Researcher: The target is an HTH LytTR-type domain-containing protein from Lactiplantibacillus, possibly a single domain of it: MHVQLTISETIHQVFVTIHGPQLTPAIKELQRNIEALTNQQFINVFQDCSLIKLPLQSVSRFYTANKRLYCETTTGAYLVHSHLHTLMDQLPPHQFLRISSSEIVRIACVKNFTLTKWGSFQVNLTTGTTTYASRRYTQQIRKAAQL

The starting design is a 77-residue minibinder: GRLILSIEKKNGYRIFIIEYTANDGTTTTVTRTYAFVNEEVWNILVSEAEELVKDDPDFGEEFIELIRDIIIIRMMA

Predicted complex (target, then binder):
Amino acid sequence: MHVQLTISETIHQVFVTIHGPQLTPAIKELQRNIEALTNQQFINVFQDCSLIKLPLQSVSRFYTANKRLYCETTTGAYLVHSHLHTLMDQLPPHQFLRISSSEIVRIACVKNFTLTKWGSFQVNLTTGTTTYASRRYTQQIRKAAQL
Amino acid sequence: GRLILSIEKKNGYRIFIIEYTANDGTTTTVTRTYAFVNEEVWNILVSEAEELVKDDPDFGEEFIELIRDIIIIRMMA
């Protein structure tokens, strides 16, 4: 087995890819051991009824639409079998921010905030998505951050 | 008026950018760079934002509180 190291400013997160001619029990064990060493967090999502395990670092936000909860990534939106409140309680603390009754964003993906006299504020994500936060939720986060 | 609050990370530093655009379109930008971020930095950044909008009737006391909340949120990242 050969191990290669690739370092580039264009790589925004560390990842490991295992290449092999076919899936074997030895490869599954290697994957499991690498996951244990990295302590990387994942979320279970669904595409076409298939379970997909996504790293949390790939997620930009969670949002509700048509009474369903979605996980947004650069590769698309995926269904999450959970509710926004329950999900927020399970997410790693200090990495995600609930900005409204319908949306959680990953803090590292927030590019900037725009404030105007209309009382709402715009949250601009590094992915190019623009969304809106309610003041109610930001005040709750300020209180938590003071702990 | 309009206030844009941005944070960039570069070479272990955090770069805070506060951009104010008055109703007549005049834009003023304040950039501050910190190696370490603590409560003193929070208060300095809030004070910089307050100074930029001090004469703008769109930004009263309730908006200053919101600016502080946003700065704290960005420091958590």

How does it sit on the target?

Modeller: The structures are computed rather than measured, so every effect on binding is a prediction too. The binder's first strand pairs with a target strand, with backbone hydrogen bonds from binder L3 and L5 to target L115 and F113. From the binder's second helix, L66, I70 and I73 cover a hydrophobic patch made of target L97, F113, L115, F121 and I141. Alongside, binder E62 and D69 form salt bridges with target R135 and R142.

Researcher: Take each variant against the reference, meaning the best design so far. What does the binder edit L3V do?

Modeller: L3 holds target L115 through the backbone. Predicted affinity is essentially unchanged, and the reference stays. Valine keeps that hydrogen bond, probably because it needs no particular side chain. Binder S6 also gains a hydrogen bond to target N112.

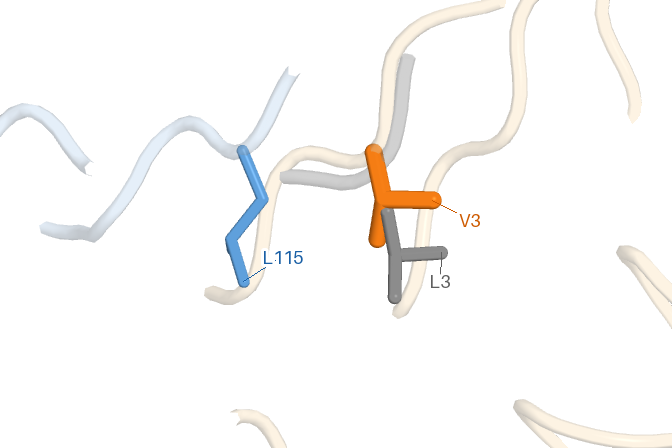
L3V beside target L115, with the old side chain gray, the new one orange and target residues blue. Here and below, any dashes link polar atoms that lie close in one sampled model; some don't hold up in repeat predictions, and the text doesn't count them.

Researcher: What about F63D, in the second helix?

Modeller: F63 only grazes target T116 and K117. Predicted affinity increases greatly, and this variant becomes the reference. D63 takes over from binder E62 in the salt bridge to target R135. Binder F59 and L66 gain contacts with target L115 and R135, though binder L5 and I70 lose some packing. The likely benefit is that an underused aromatic ring gives way to a complementary charge.

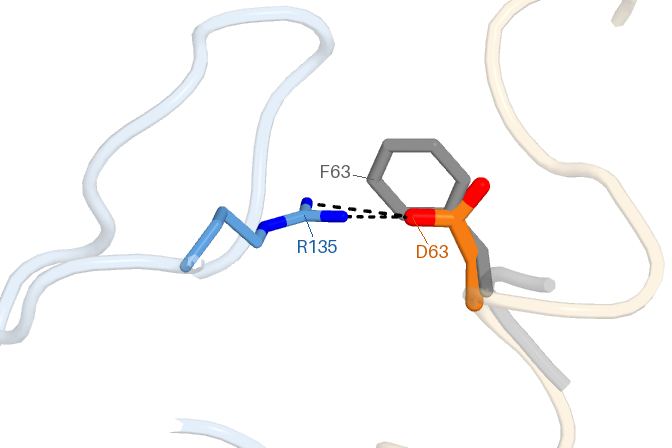
F63D with target R135, the old binder laid onto the new pose.

Researcher: And F59V?

Modeller: F59, in a binder loop, now rests against target L115. There is a large decrease in predicted affinity, so the edit is dropped. Valine finds no stable contact, and binder D69 and I73 lose touch with target A145. In this particular background, the ring may help seat the neighbouring helix.

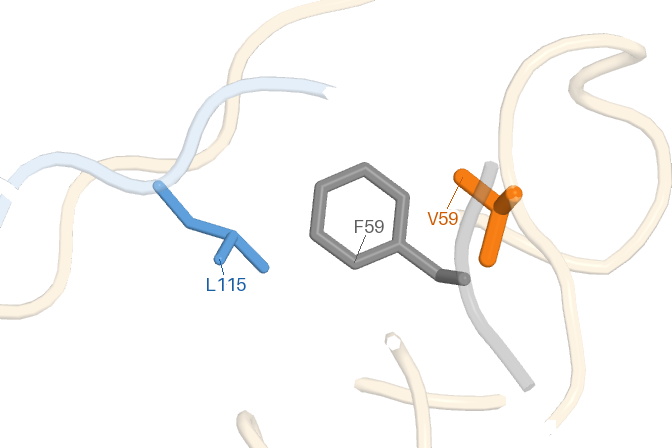
F59V with target L115.

Researcher: How does R74L fare?

Modeller: R74, late in the second helix, hydrogen-bonds to the backbone of target I107 and V110 and lies against V110 and F113. Predicted affinity increases, and the edit is carried forward. Leucine keeps only the F113 contact, but binder I7 gains packing and a backbone hydrogen bond with target K111, and binder Y13 meets target P25. A shorter, nonpolar side chain plausibly leaves room for the strand pairing to extend.

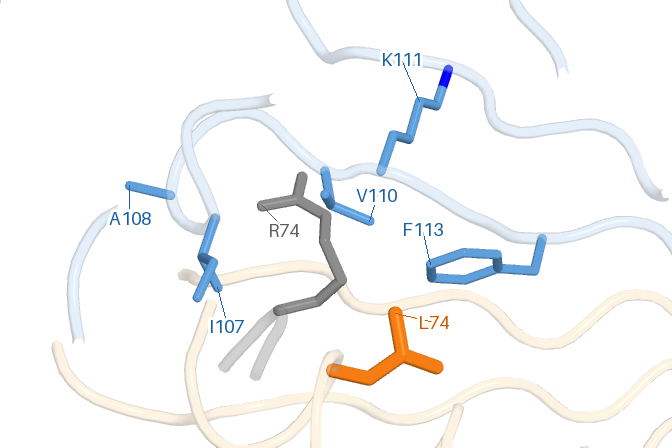
R74L with target I107, A108, V110, K111 and F113.

Researcher: What happens with L5F and S6Q together?

Modeller: In the first strand, L5 pairs with the backbone of target F113, while S6 brushes target K111 and N112. Predicted affinity holds level, and neither edit is kept. F5 preserves the pairing, and Q6 lies against K111 and N112, hydrogen-bonding to the latter. These extra contacts bring no evident net benefit.

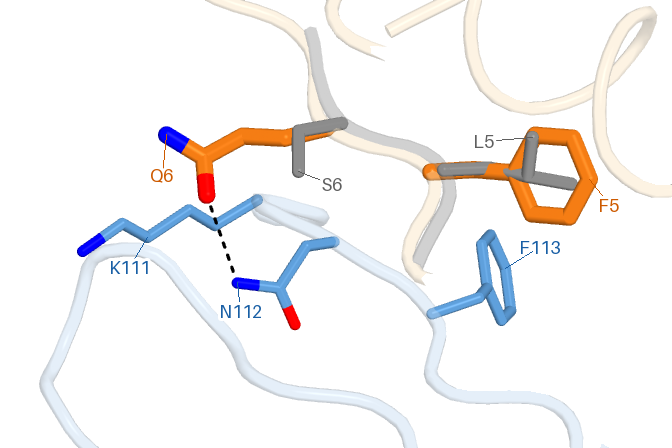
L5F and S6Q with target K111, N112 and F113.

Researcher: And F36M?

Modeller: F36 reaches from a binder loop to target L23, P25 and K28. The variant ties with the reference in predicted affinity and is set aside. Methionine makes no lasting contact, and binder Y13 and A35 come away from target P25, which suggests that this patch contributes little.

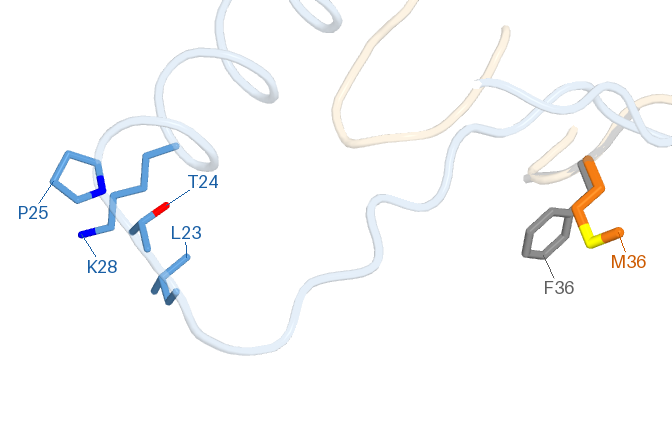
F36M with target L23, T24, P25 and K28.

Researcher: What does I73W do?

Modeller: I73 sits against target L97, F113 and I141. Predicted affinity decreases, so isoleucine stays. Tryptophan touches those residues plus target I99, F121, Y137 and T138, while binder I7 and A35 lose packing on target K111 and P25. The bulky ring may shift the binder's seating, so that touching more residues does not mean fitting better.

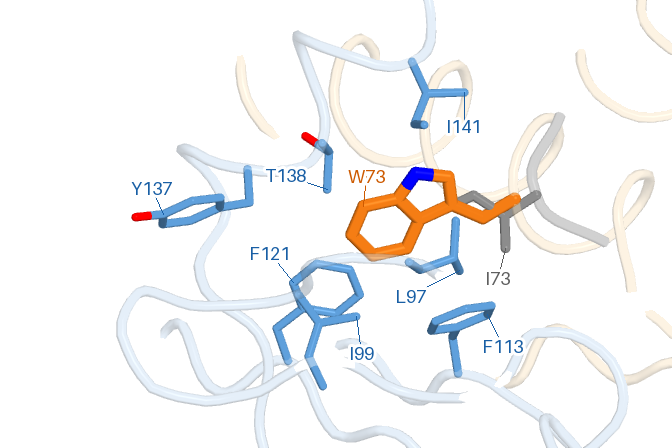
I73W with target L97, I99, F113, F121, Y137, T138 and I141.

Researcher: What about F59V on the present reference, which includes R74L?

Modeller: Here F59 only skims target L115. Predicted affinity is about the same, and the edit is not retained. Valine settles against target W118. The same edit was costly earlier, perhaps because the ring then had a firmer contact to lose and valine found no substitute.

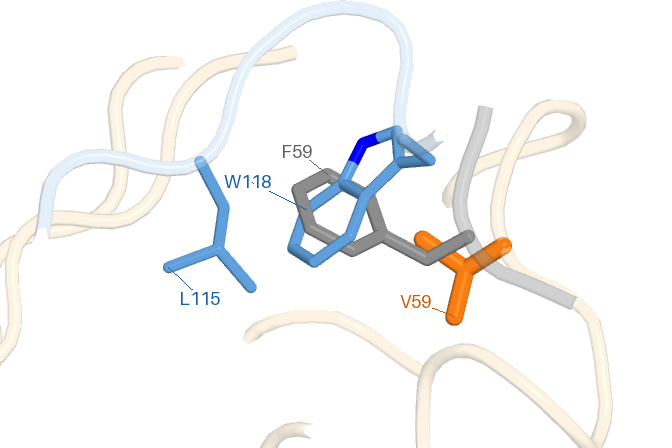
F59V with target L115 and W118.

Researcher: And L5V?

Modeller: L5 makes a backbone hydrogen bond with target F113. No real change in predicted affinity follows, so the reference stands. Valine maintains the bond, as phenylalanine does, suggesting that the main chain matters most here.

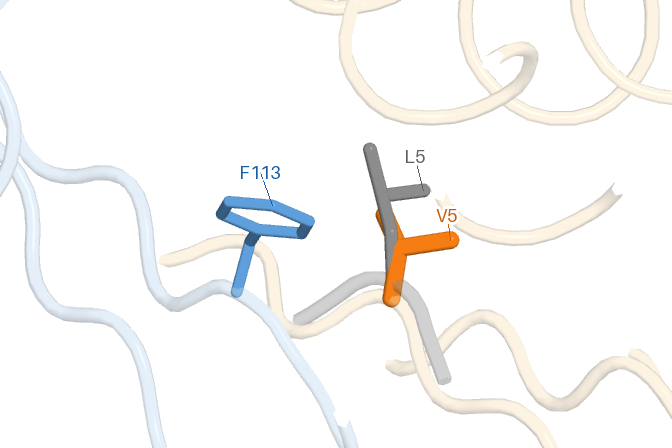
L5V with target F113.

Researcher: How about I70N?

Modeller: I70 lies on target F113, L115 and F121. This edit decreases predicted affinity and is discarded. Asparagine still reaches F113 and F121 but loses L115. Its amide probably pays for giving up water on a nonpolar surface that offers little hydrogen bonding in return.

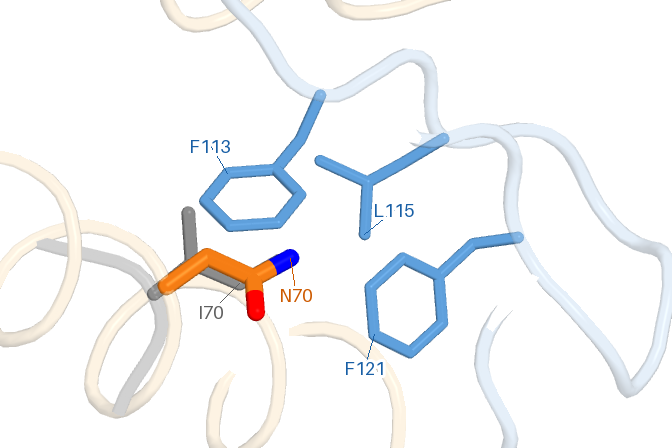
I70N with target F113, L115 and F121.

Researcher: What comes of M76Y?

Modeller: M76, at the end of the second helix, contacts target H94, I107 and I141. Predicted affinity remains similar, and methionine stays. Tyrosine keeps H94 and exchanges the other two for target A145, apparently an even trade.

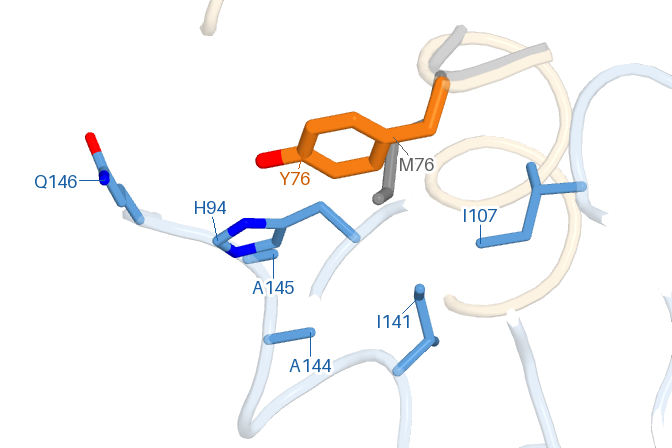
M76Y with nearby target residues, including H94, I107, I141 and A145.

Researcher: And E62P?

Modeller: E62, early in the second helix, now has only marginal contact with target R135. The edit leaves predicted affinity about where it was and is not adopted. Proline's backbone accepts a hydrogen bond from R135. The glutamate is probably dispensable with binder D63 present, and proline is often tolerated near the start of a helix.

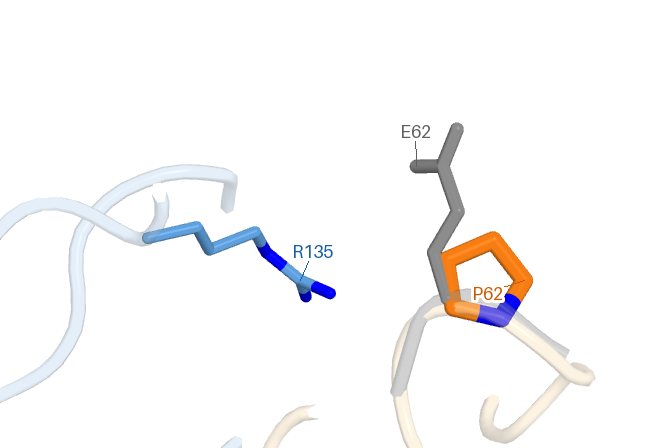
E62P with target R135.

Researcher: What does A77L do?

Modeller: A77, the binder's C-terminal residue, tucks against target I107. Predicted affinity decreases sharply, so alanine is retained. Leucine touches target I107 and V110, but binder I7 loses both its packing and its backbone hydrogen bond with target K111. The extra bulk may pry open that end of the strand pairing.

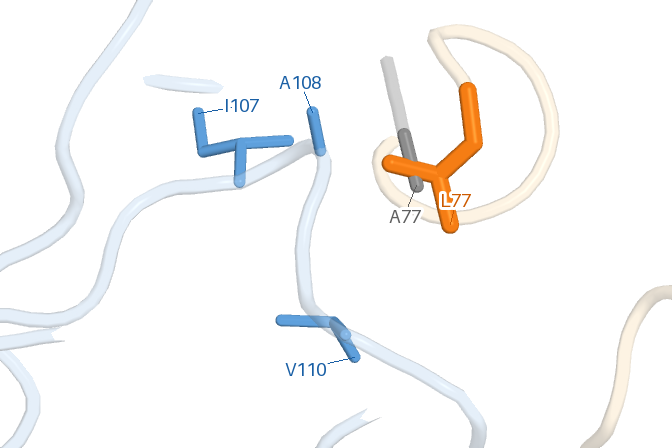
A77L with target I107, A108 and V110.

Researcher: What about I70L combined with I72R?

Modeller: I70 covers target F113, L115 and F121, while I72 hardly reaches target I141, R142 and A145. Together the edits increase predicted affinity, making this variant the reference. L70 keeps the same partners, and R72 leans on target A145. Binder I73 leaves target I141 and gains I107, A144 and A145. The helix may be seated more favorably, but neither edit is tested alone, so the credit cannot be divided.

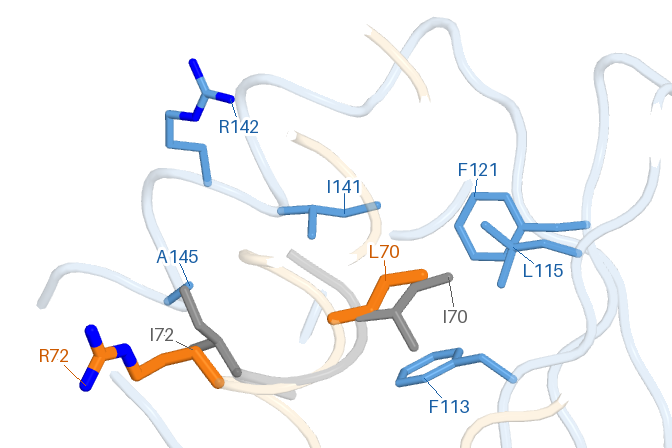
I70L and I72R with target F113, L115, F121, I141, R142 and A145.

Researcher: And F59R?

Modeller: In this reference, F59 rests on target L115. Predicted affinity shows no clear shift, and phenylalanine stays. Arginine hydrogen-bonds to the backbone of target L115 and T116 but comes close to the positive charge of target R135, effects that may cancel. Binder L66 also trades target L115 for T138 and I141.

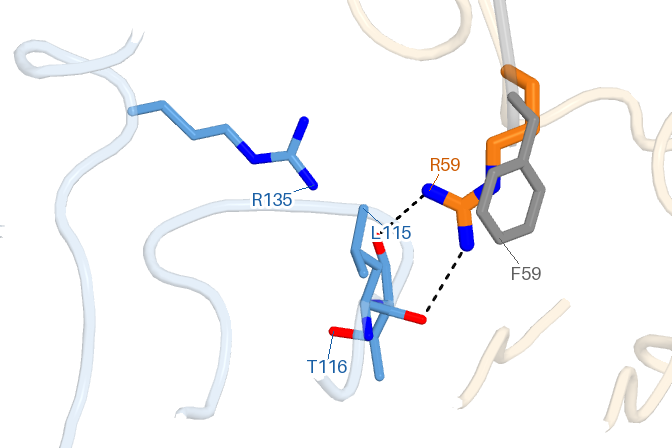
F59R with target L115, T116 and R135.

Researcher: How do L3A and I4V fare together?

Modeller: L3 pairs with the backbone of target L115, and I4 lies against target N112 and T114. Predicted affinity is comparable, so the reference is unchanged. The smaller residues preserve all these contacts, consistent with a strand that depends chiefly on its backbone.

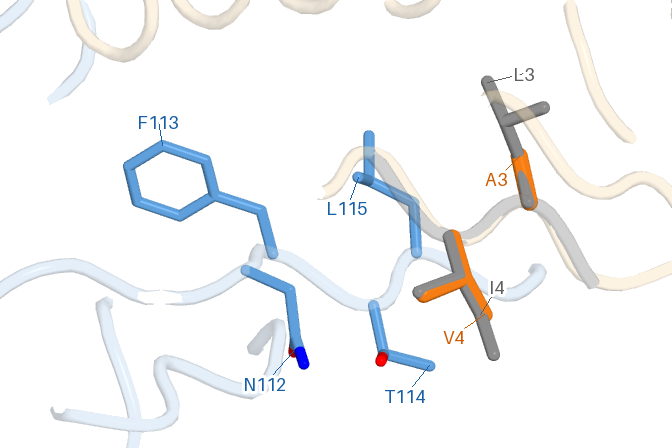
L3A and I4V with target N112, F113, T114 and L115.

Researcher: And S47K?

Modeller: S47, in the binder's first helix, has no persistent contact with the target. Predicted affinity stays level, and the edit is left out. Lysine makes no such contact either, presumably because this position lies outside the interface.

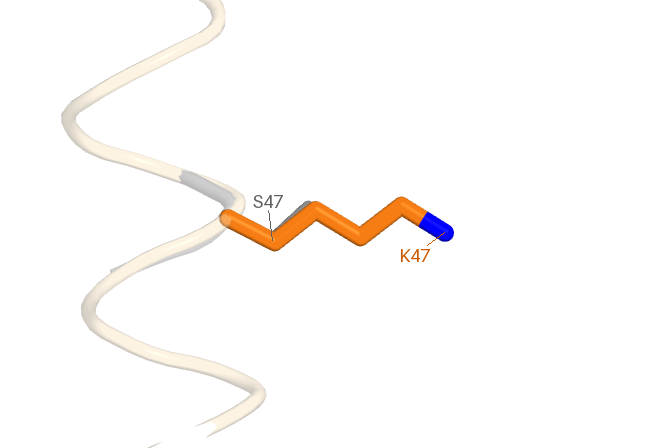
S47K, with no target residue near enough to be drawn.

Researcher: Which design is best overall?

Modeller: The variant carrying F63D, I70L, I72R and R74L has a confidently modelled interface and far higher predicted affinity than the start. Its sequence is: GRLILSIEKKNGYRIFIIEYTANDGTTTTVTRTYAFVNEEVWNILVSEAEELVKDDPDFGEEDIELIRDLIRILMMA

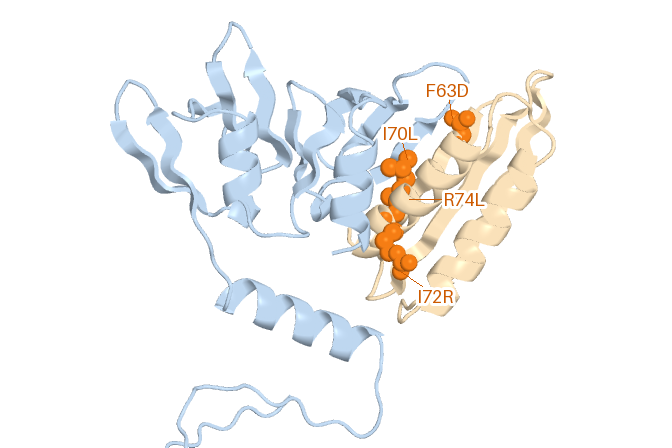
The whole final complex, with the target pale blue, the binder pale orange and side chains that differ from the start as orange spheres.

Researcher: What does this target want from a binder?

Modeller: The predictions favor a paired strand beside a closely fitted helix. Binder positions 3, 5 and 7 hydrogen-bond to the backbone of target L115, F113 and K111, and positions 3 and 5 accept several nonpolar side chains. On the helix, binder L66, L70, I73 and L74 supply medium-sized aliphatic groups to the patch around target F113, L115 and F121. Acidic residues flank them, with binder D63 meeting target R135 and binder E65 and D69 meeting target R142. Binder R72 is supported only in combination with L70.

On the binder, the predictions disfavor a polar amide at 70, tryptophan at 73 and the bulk of leucine at 77, where alanine fits. Phenylalanine is a sensible choice at 59, since shortening it to valine is harmless in one background and very costly in another. Added contacts alone are a poor guide, so the modelled fit of the helix and the strand should be judged together.